# Interface mutations in a nanobody against a TIGR03084 family protein

Target, a TIGR03084 family protein: MINEILDDLRAESAVLDDLVAPLDDWSAPTPAAGWTVAHQISHLRWTDRIAVLAATDPDAFAERLKTASPDLVDVGAAEPVTLAEWRASRVALEEALLGVPAGGKVPWFGPPMSPASMATARLMETWAHGQDVADALGVVREPTARLKHVAHIAVRAFGYAFLVNGMSAPQEPVRVQLTGPGGEVWAWGPEDAENRITGPALDFCLLATRRRHRDDLAVTAVGDVARAWLPIAQAFAGPPGSGREKESS

Starting nanobody (VHH): QVQLVESGGGMVQPGGSLRLSCAASGFSLLEAINSWVRRAPGKGPEWVSTILAYSNSASYADSVKGRFTISRDNAKNTLYLQMNSLKPEDTALYYCATATYDDDLLDVHWGQGTQVTVSS

Modelled complex:
Amino acid sequence: MINEILDDLRAESAVLDDLVAPLDDWSAPTPAAGWTVAHQISHLRWTDRIAVLAATDPDAFAERLKTASPDLVDVGAAEPVTLAEWRASRVALEEALLGVPAGGKVPWFGPPMSPASMATARLMETWAHGQDVADALGVVREPTARLKHVAHIAVRAFGYAFLVNGMSAPQEPVRVQLTGPGGEVWAWGPEDAENRITGPALDFCLLATRRRHRDDLAVTAVGDVARAWLPIAQAFAGPPGSGREKESS
Amino acid sequence: QVQLVESGGGMVQPGGSLRLSCAASGFSLLEAINSWVRRAPGKGPEWVSTILAYSNSASYADSVKGRFTISRDNAKNTLYLQMNSLKPEDTALYYCATATYDDDLLDVHWGQGTQVTVSS
């Protein structure tokens, strides 16, 4: 069952909801170039609706995207949005994912994924875009155990990060060992791997979602594969490239 | 078995055009993330372009933006790279690459490459 992931998605959405609900308007610019708080919320609402379509009518999803323009994401983000609409899209998404038959897959902009994987991806997106909103508002969010989901996707996207940087994925294993917000150890990969990535889980998630520059973070890489991966890590589909600029000292 | 076979390379003068093809078998390009990568003489690999699954959403390296176009023909299961206004620095071995899932990881498959040479 995917109920634990959906509970965490709901909790993550509630954090962002609490940030935006009291605002007089959503016109503040965010660190994502050209995107205001309104664009961030509209994007999440739009993406929820596309995920509902993908989960409930995969053929219609494929048909819709066959003819979509290259600027599809920007057009979706620019649509007017209300808080009530975003709240409704979150509910519709949970219902749609729970309605996928056992063993069913949900198509997406990458390879098809399980409903649980889709919910995890939606959680990562909500957290990452929520960071852009928090940055716009000058708010520091408390890290939570839900960061484990974001880190998990970044680890799963190992091969994709190499592809979009024009590299073959190395075959040597990598141990990713992170410190959670309560001091927990979160780990992926073999315990005895020579290639290792270590650091605070928050820092790894900020790096992998491109919300902070590597030099502002306490993430360490040991071994040639780990050192190659760390500067290119990304948890999302899309081009390689510019993360956030390094903070002035 | 996943196979990717590039073709359409050759010699061309500066300012010319070529269209590269990448024929895929063993999986559907529609359901994968597909890229072109190049390797110039004496240099490491350089990402050129990516087209996402199920859409025409494409991205390009700054060095080729406006000159190159990635596309996918789903009926032929073939990826293309239209290269216009070619420059000598575009001389490289061009590979198609695709990302699919294998046991919860995105796995990447590569073709053998097709040579593009831009010289007078």

Numbering is sequential along each chain and follows no antibody scheme. All structures and binding outcomes described here were computed rather than measured.

The site centred on the target's loop around F109–P112 and its helical stretch from R156 to N165. The nanobody's CDR1 and CDR3 met both, while CDR2 bridged the loop and the target helix bearing F61, L65 and K66. Framework residues extended the interface over target V164–S168 and P240. Each variant was built on, and compared with, the best design so far, called the parent.

## S57I

The CDR2 mutation S57I ranked higher than the starting design and was carried forward. Serine had made no lasting contact, whereas isoleucine packed against target L72 and F109. The larger, nonpolar side chain probably covered a hydrophobic patch that serine left exposed.

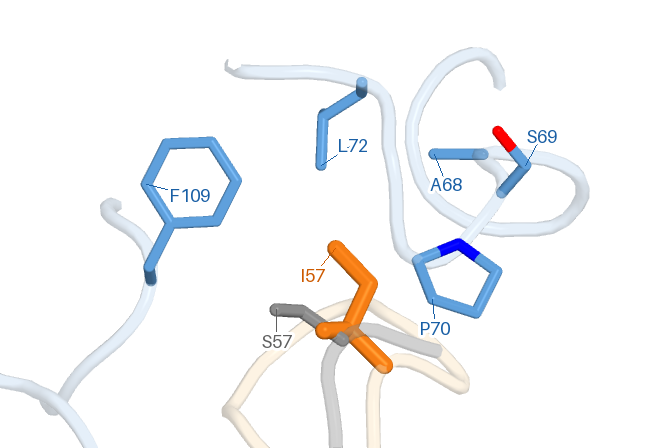
S57I near target L72 and F109, with the old side chain gray, the new one orange and target residues blue. The close-ups each come from a single predicted structure, whose polar contacts are dashed; a bond that most other predictions lack is treated as absent in the text.

## Y54K and D104Q

Combining Y54K in CDR2 with D104Q in CDR3 caused a large predicted loss. In the parent, Y54 lay against target F61, P107 and P112, and the backbone of D104 hydrogen-bonded to target R156. The variant could not be placed reliably, so its contacts were unknown. A charged lysine would plausibly suit that nonpolar patch poorly, but its effect was not separated from that of D104Q.

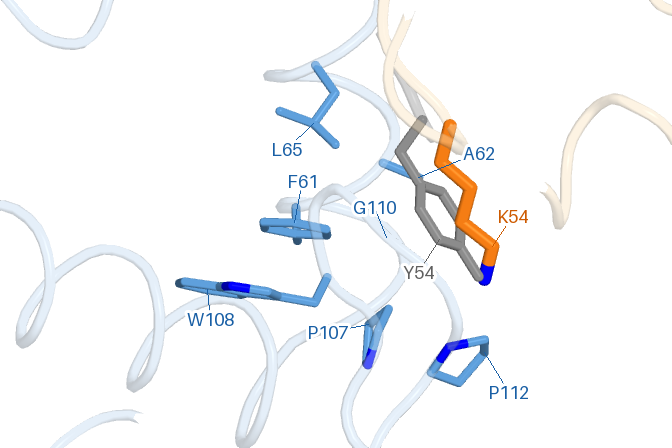
Y54K among target F61, L65, P107 and P112.

## E31W and L105Y

Predicted affinity fell with E31W in CDR1 and L105Y in CDR3. Both aromatic side chains merely kept their predecessors' partners, target P112 and R156 respectively, while binder Y54 lost contact with P112. The added bulk may have disturbed neighbouring packing without engaging any new residue.

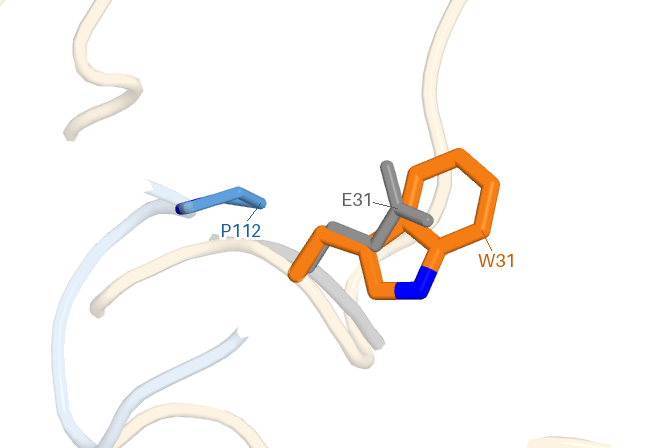
E31W beside target P112.

## Y54M and S59L

The CDR2 pair Y54M and S59L ranked lower than the parent. Methionine retained target F61 but gave up P107 and P112, and position 59 only grazed target P239 with either side chain. Binder L105 also lost target R156. Aromatic rings stack well against prolines, making the missing ring a plausible, though unisolated, cause.

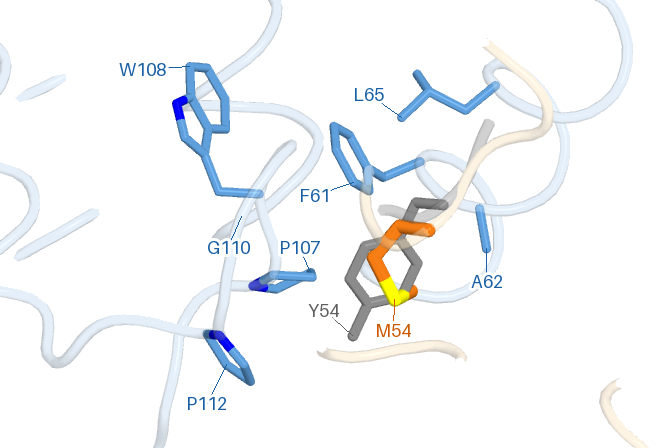
Y54M with target F61, P107 and P112.

## I33W and I57S

With I33W in CDR1 and the reversion I57S, predicted affinity fell steeply, and no dependable binding mode emerged. The parent's I33 had fitted against target G110, P111 and Y160, between loop and helix, where tryptophan may have been too large. The reversion also removed an isoleucine already seen to help, so tryptophan could not take all the blame.

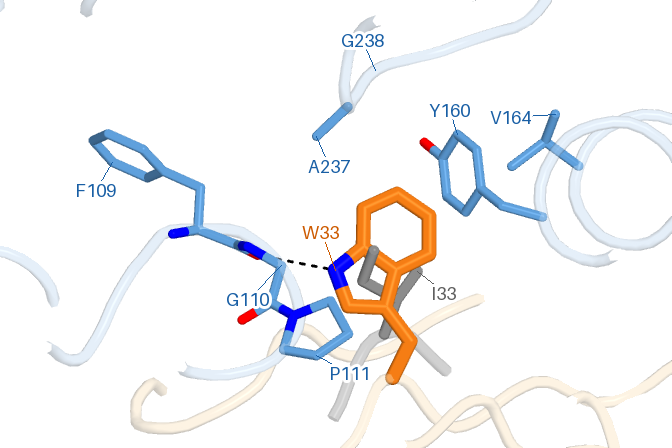
I33W near target G110, P111 and Y160.

## N56L and L105N

N56L in CDR2 and L105N in CDR3 left the ranking essentially unchanged, and the parent was kept. Binder N56 had hydrogen-bonded to the backbone of target K66, whereas leucine only brushed L65 and K66. Asparagine at 105 surrendered most of the packing against target R156. Neither original contact appeared essential, although opposing effects could have cancelled.

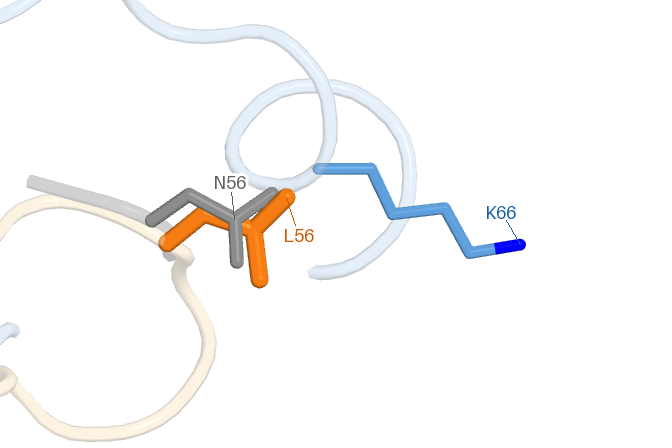
N56L next to target K66.

## Y54F and I57V

The conservative CDR2 mutations Y54F and I57V together gave a predicted loss. Phenylalanine preserved tyrosine's partners and added target W108, while the shorter valine held target L72 but no longer reached F109. The missing F109 contact offered the simplest explanation, though a role for the tyrosine hydroxyl remained possible.

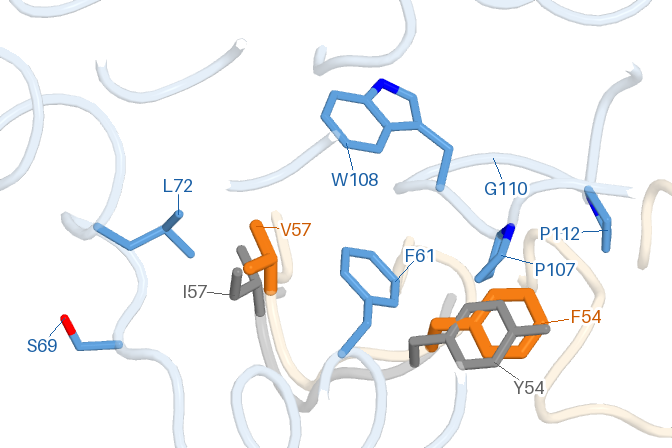
Y54F and I57V with target F61, L72, P107, W108 and P112.

## A99Y

On its own, A99Y in CDR3 ranked lower. Alanine had scarcely reached target P111 and L163, and tyrosine packed against Y160 and L163. Elsewhere, binder P45, L105 and L106 lost target M167, R156 and P111 respectively, although L106 gained G159. Accommodating the ring in this parent apparently cost more than its contacts returned.

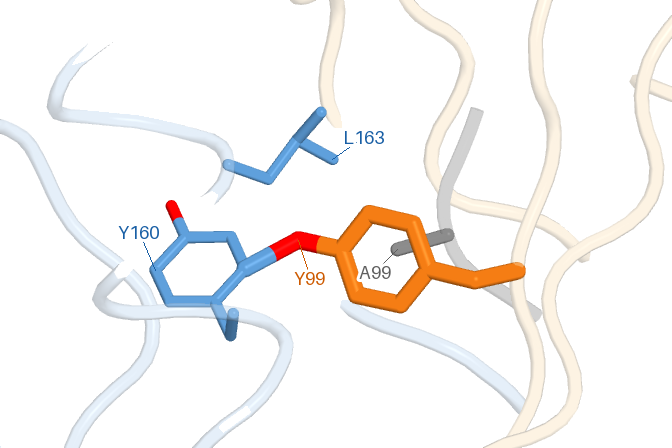
A99Y beside target Y160 and L163.

## I33L and T100K

Predicted affinity held roughly steady with I33L in CDR1 and T100K in CDR3, and neither was adopted. Leucine kept isoleucine's contacts with target G110, P111 and Y160, suggesting that a similarly sized aliphatic side chain was tolerated. Position 100 stayed at the fringe of target P111. Binder Y101 picked up target R156, without evident net benefit.

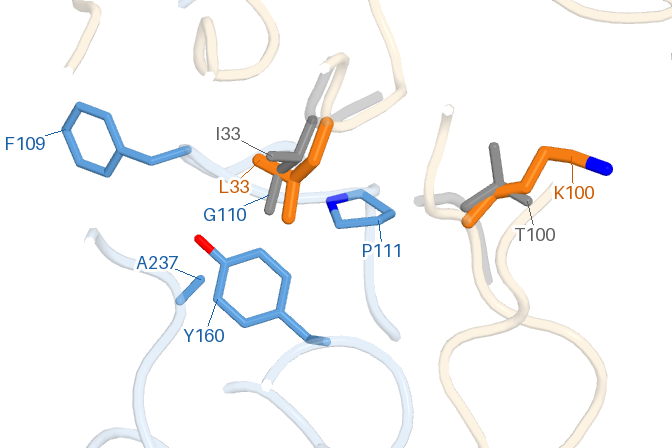
I33L and T100K with target G110, P111 and Y160.

## S35V and A99Y

Pairing S35V in CDR1 with A99Y produced a predicted gain, and this variant became the parent. Valine packed against target L163, which serine had only skimmed, and tyrosine now lay against target P111 and Y160. Binder Y101 gained a hydrogen bond to the backbone of target P112, while binder L105 and L106 lost R156 and Y160 respectively.

Because A99Y alone had ranked lower against the same parent, S35V made the difference. Valine was never tested alone, however, so it may either have helped seat the ring or simply outweighed its cost.

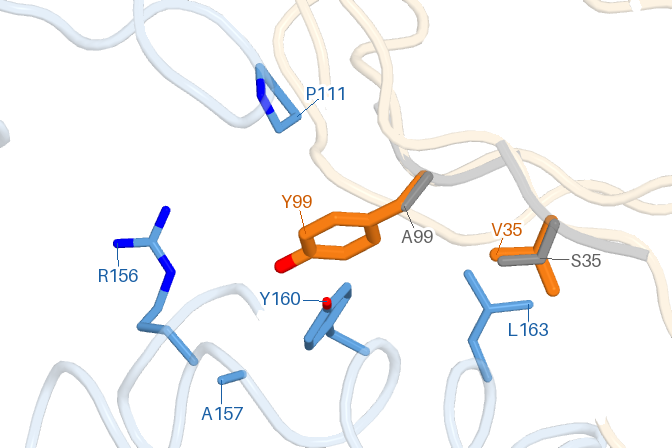
S35V and A99Y with target P111, Y160 and L163.

## S59L and L106E

Predicted affinity rose with S59L in CDR2 and L106E in CDR3, and both were carried forward. L59 added target G238 to the existing contact with P239. Position 106 left target P111 for the helix, where glutamate packed against R156, A157 and G159 and hydrogen-bonded to the backbone of G159 and Y160. A carboxylate is well suited to accepting such bonds from exposed backbone amides.

Binder D104 also formed a salt bridge with target K105, and binder Y54 and Y101 gained target L65 and M113 respectively. Binder A53 stopped packing against target F109, and Y101 lost its bond to target P112. The new polar contacts suggested a major role for L106E, but no variant isolated it.

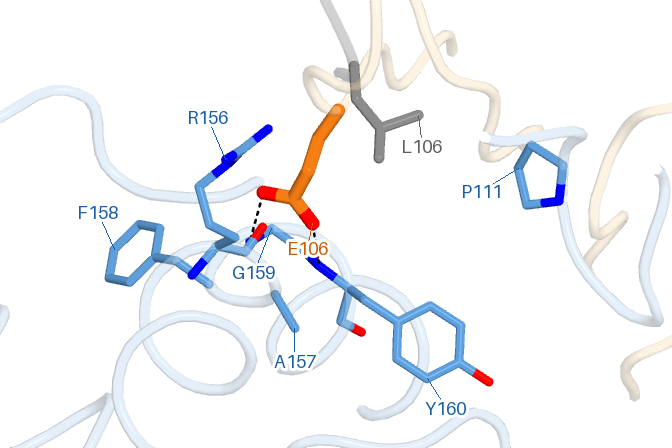
L106E with target P111 and R156–Y160.

## D104N

The single CDR3 mutation D104N brought a predicted loss. Besides its salt bridge to target K105, aspartate had hydrogen-bonded to target S114 and S117 and, through its own backbone, to R156. Asparagine held no persistent contact, and binder Y54, Y101 and E106 lost target L65, M113 and A157 respectively. Since the two side chains are similar in size, the negative charge probably anchored this network.

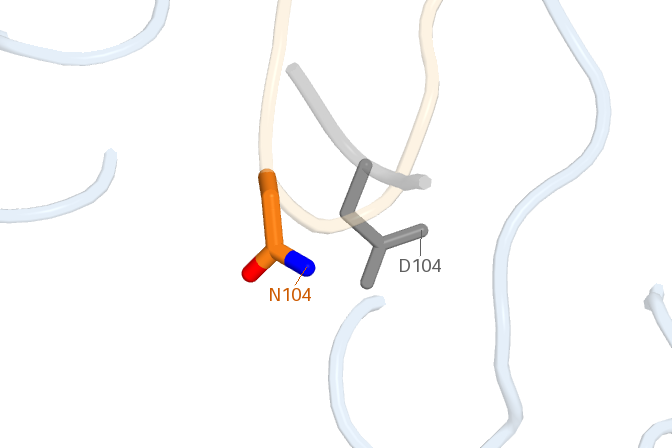
D104N, with the old binder laid onto the new pose and no target residue close enough to be drawn.

## T100M and Y101W

The variant carrying T100M and Y101W in CDR3 ranked lower. Methionine, like threonine, made only glancing contact with target P111, and tryptophan kept tyrosine's partners, target P111 and M113. Binder Y54 lost target L65, but the contacts at the mutated positions did not explain the result.

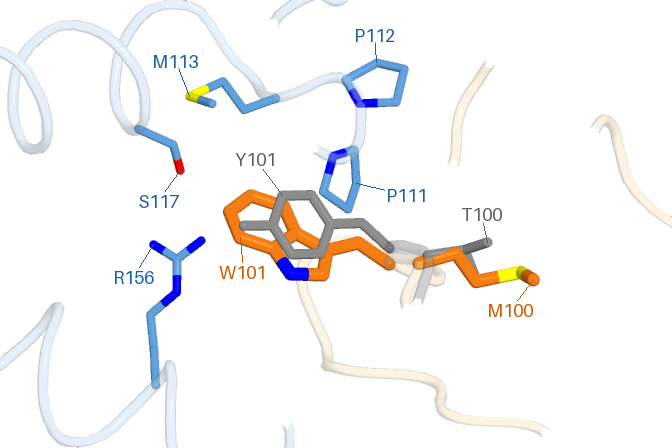
T100M and Y101W near target P111, P112 and M113.

## L52V and E106D

Shortening two side chains, through L52V in CDR2 and E106D in CDR3, led to a large predicted loss. Valine still met target F109. Aspartate kept the hydrogen bond to the backbone of target G159 but lost the one to Y160, along with glutamate's packing against the helix; binder V108 gained contact with G159. Aspartate probably lacked the necessary reach despite having the same charge, although L52V may have contributed.

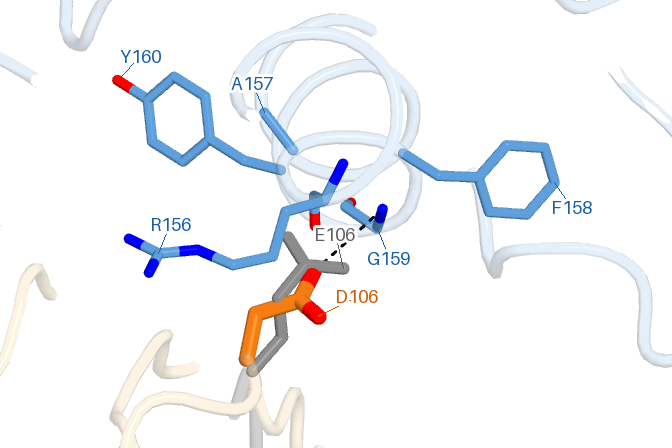
E106D alongside target R156–Y160.

## The final design

The best design overall was the variant that introduced S59L and L106E. It also carried S57I, S35V and A99Y, ranked far higher than the start, and had a confidently predicted interface.

Final nanobody: QVQLVESGGGMVQPGGSLRLSCAASGFSLLEAINVWVRRAPGKGPEWVSTILAYSNIALYADSVKGRFTISRDNAKNTLYLQMNSLKPEDTALYYCATYTYDDDLEDVHWGQGTQVTVSS

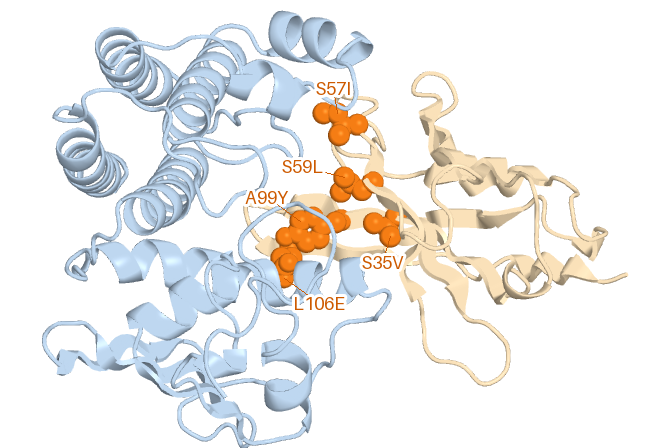
The whole final complex, with the target pale blue, the binder pale orange and side chains that differ from the start as orange spheres.

## What this target wants from a binder

The predictions favored closely fitted nonpolar packing across most of the site. In CDR2, this meant isoleucine at 57 spanning target L72 and F109, and tyrosine at 54 against target F61, P107 and P112. At the centre, it meant isoleucine or leucine at 33 and valine at 35 against target L163, with tyrosine at 99 favored only alongside that valine. Binder L59, W47 and W110 covered the flank, though their individual contributions were untested.

In CDR3, the predictions favored acidic residues with distinct roles: aspartate at 104 facing target K105, S114 and S117, and glutamate at 106 reaching the backbone of target G159 and Y160.

The clearest things to avoid were a neutral asparagine at 104, serine at 57, and tyrosine at 99 without V35. Paired mutations argued less directly against removing the ring at 54, shortening 52, 57 or 106, and placing larger aromatics at 31, 33, 101 or 105.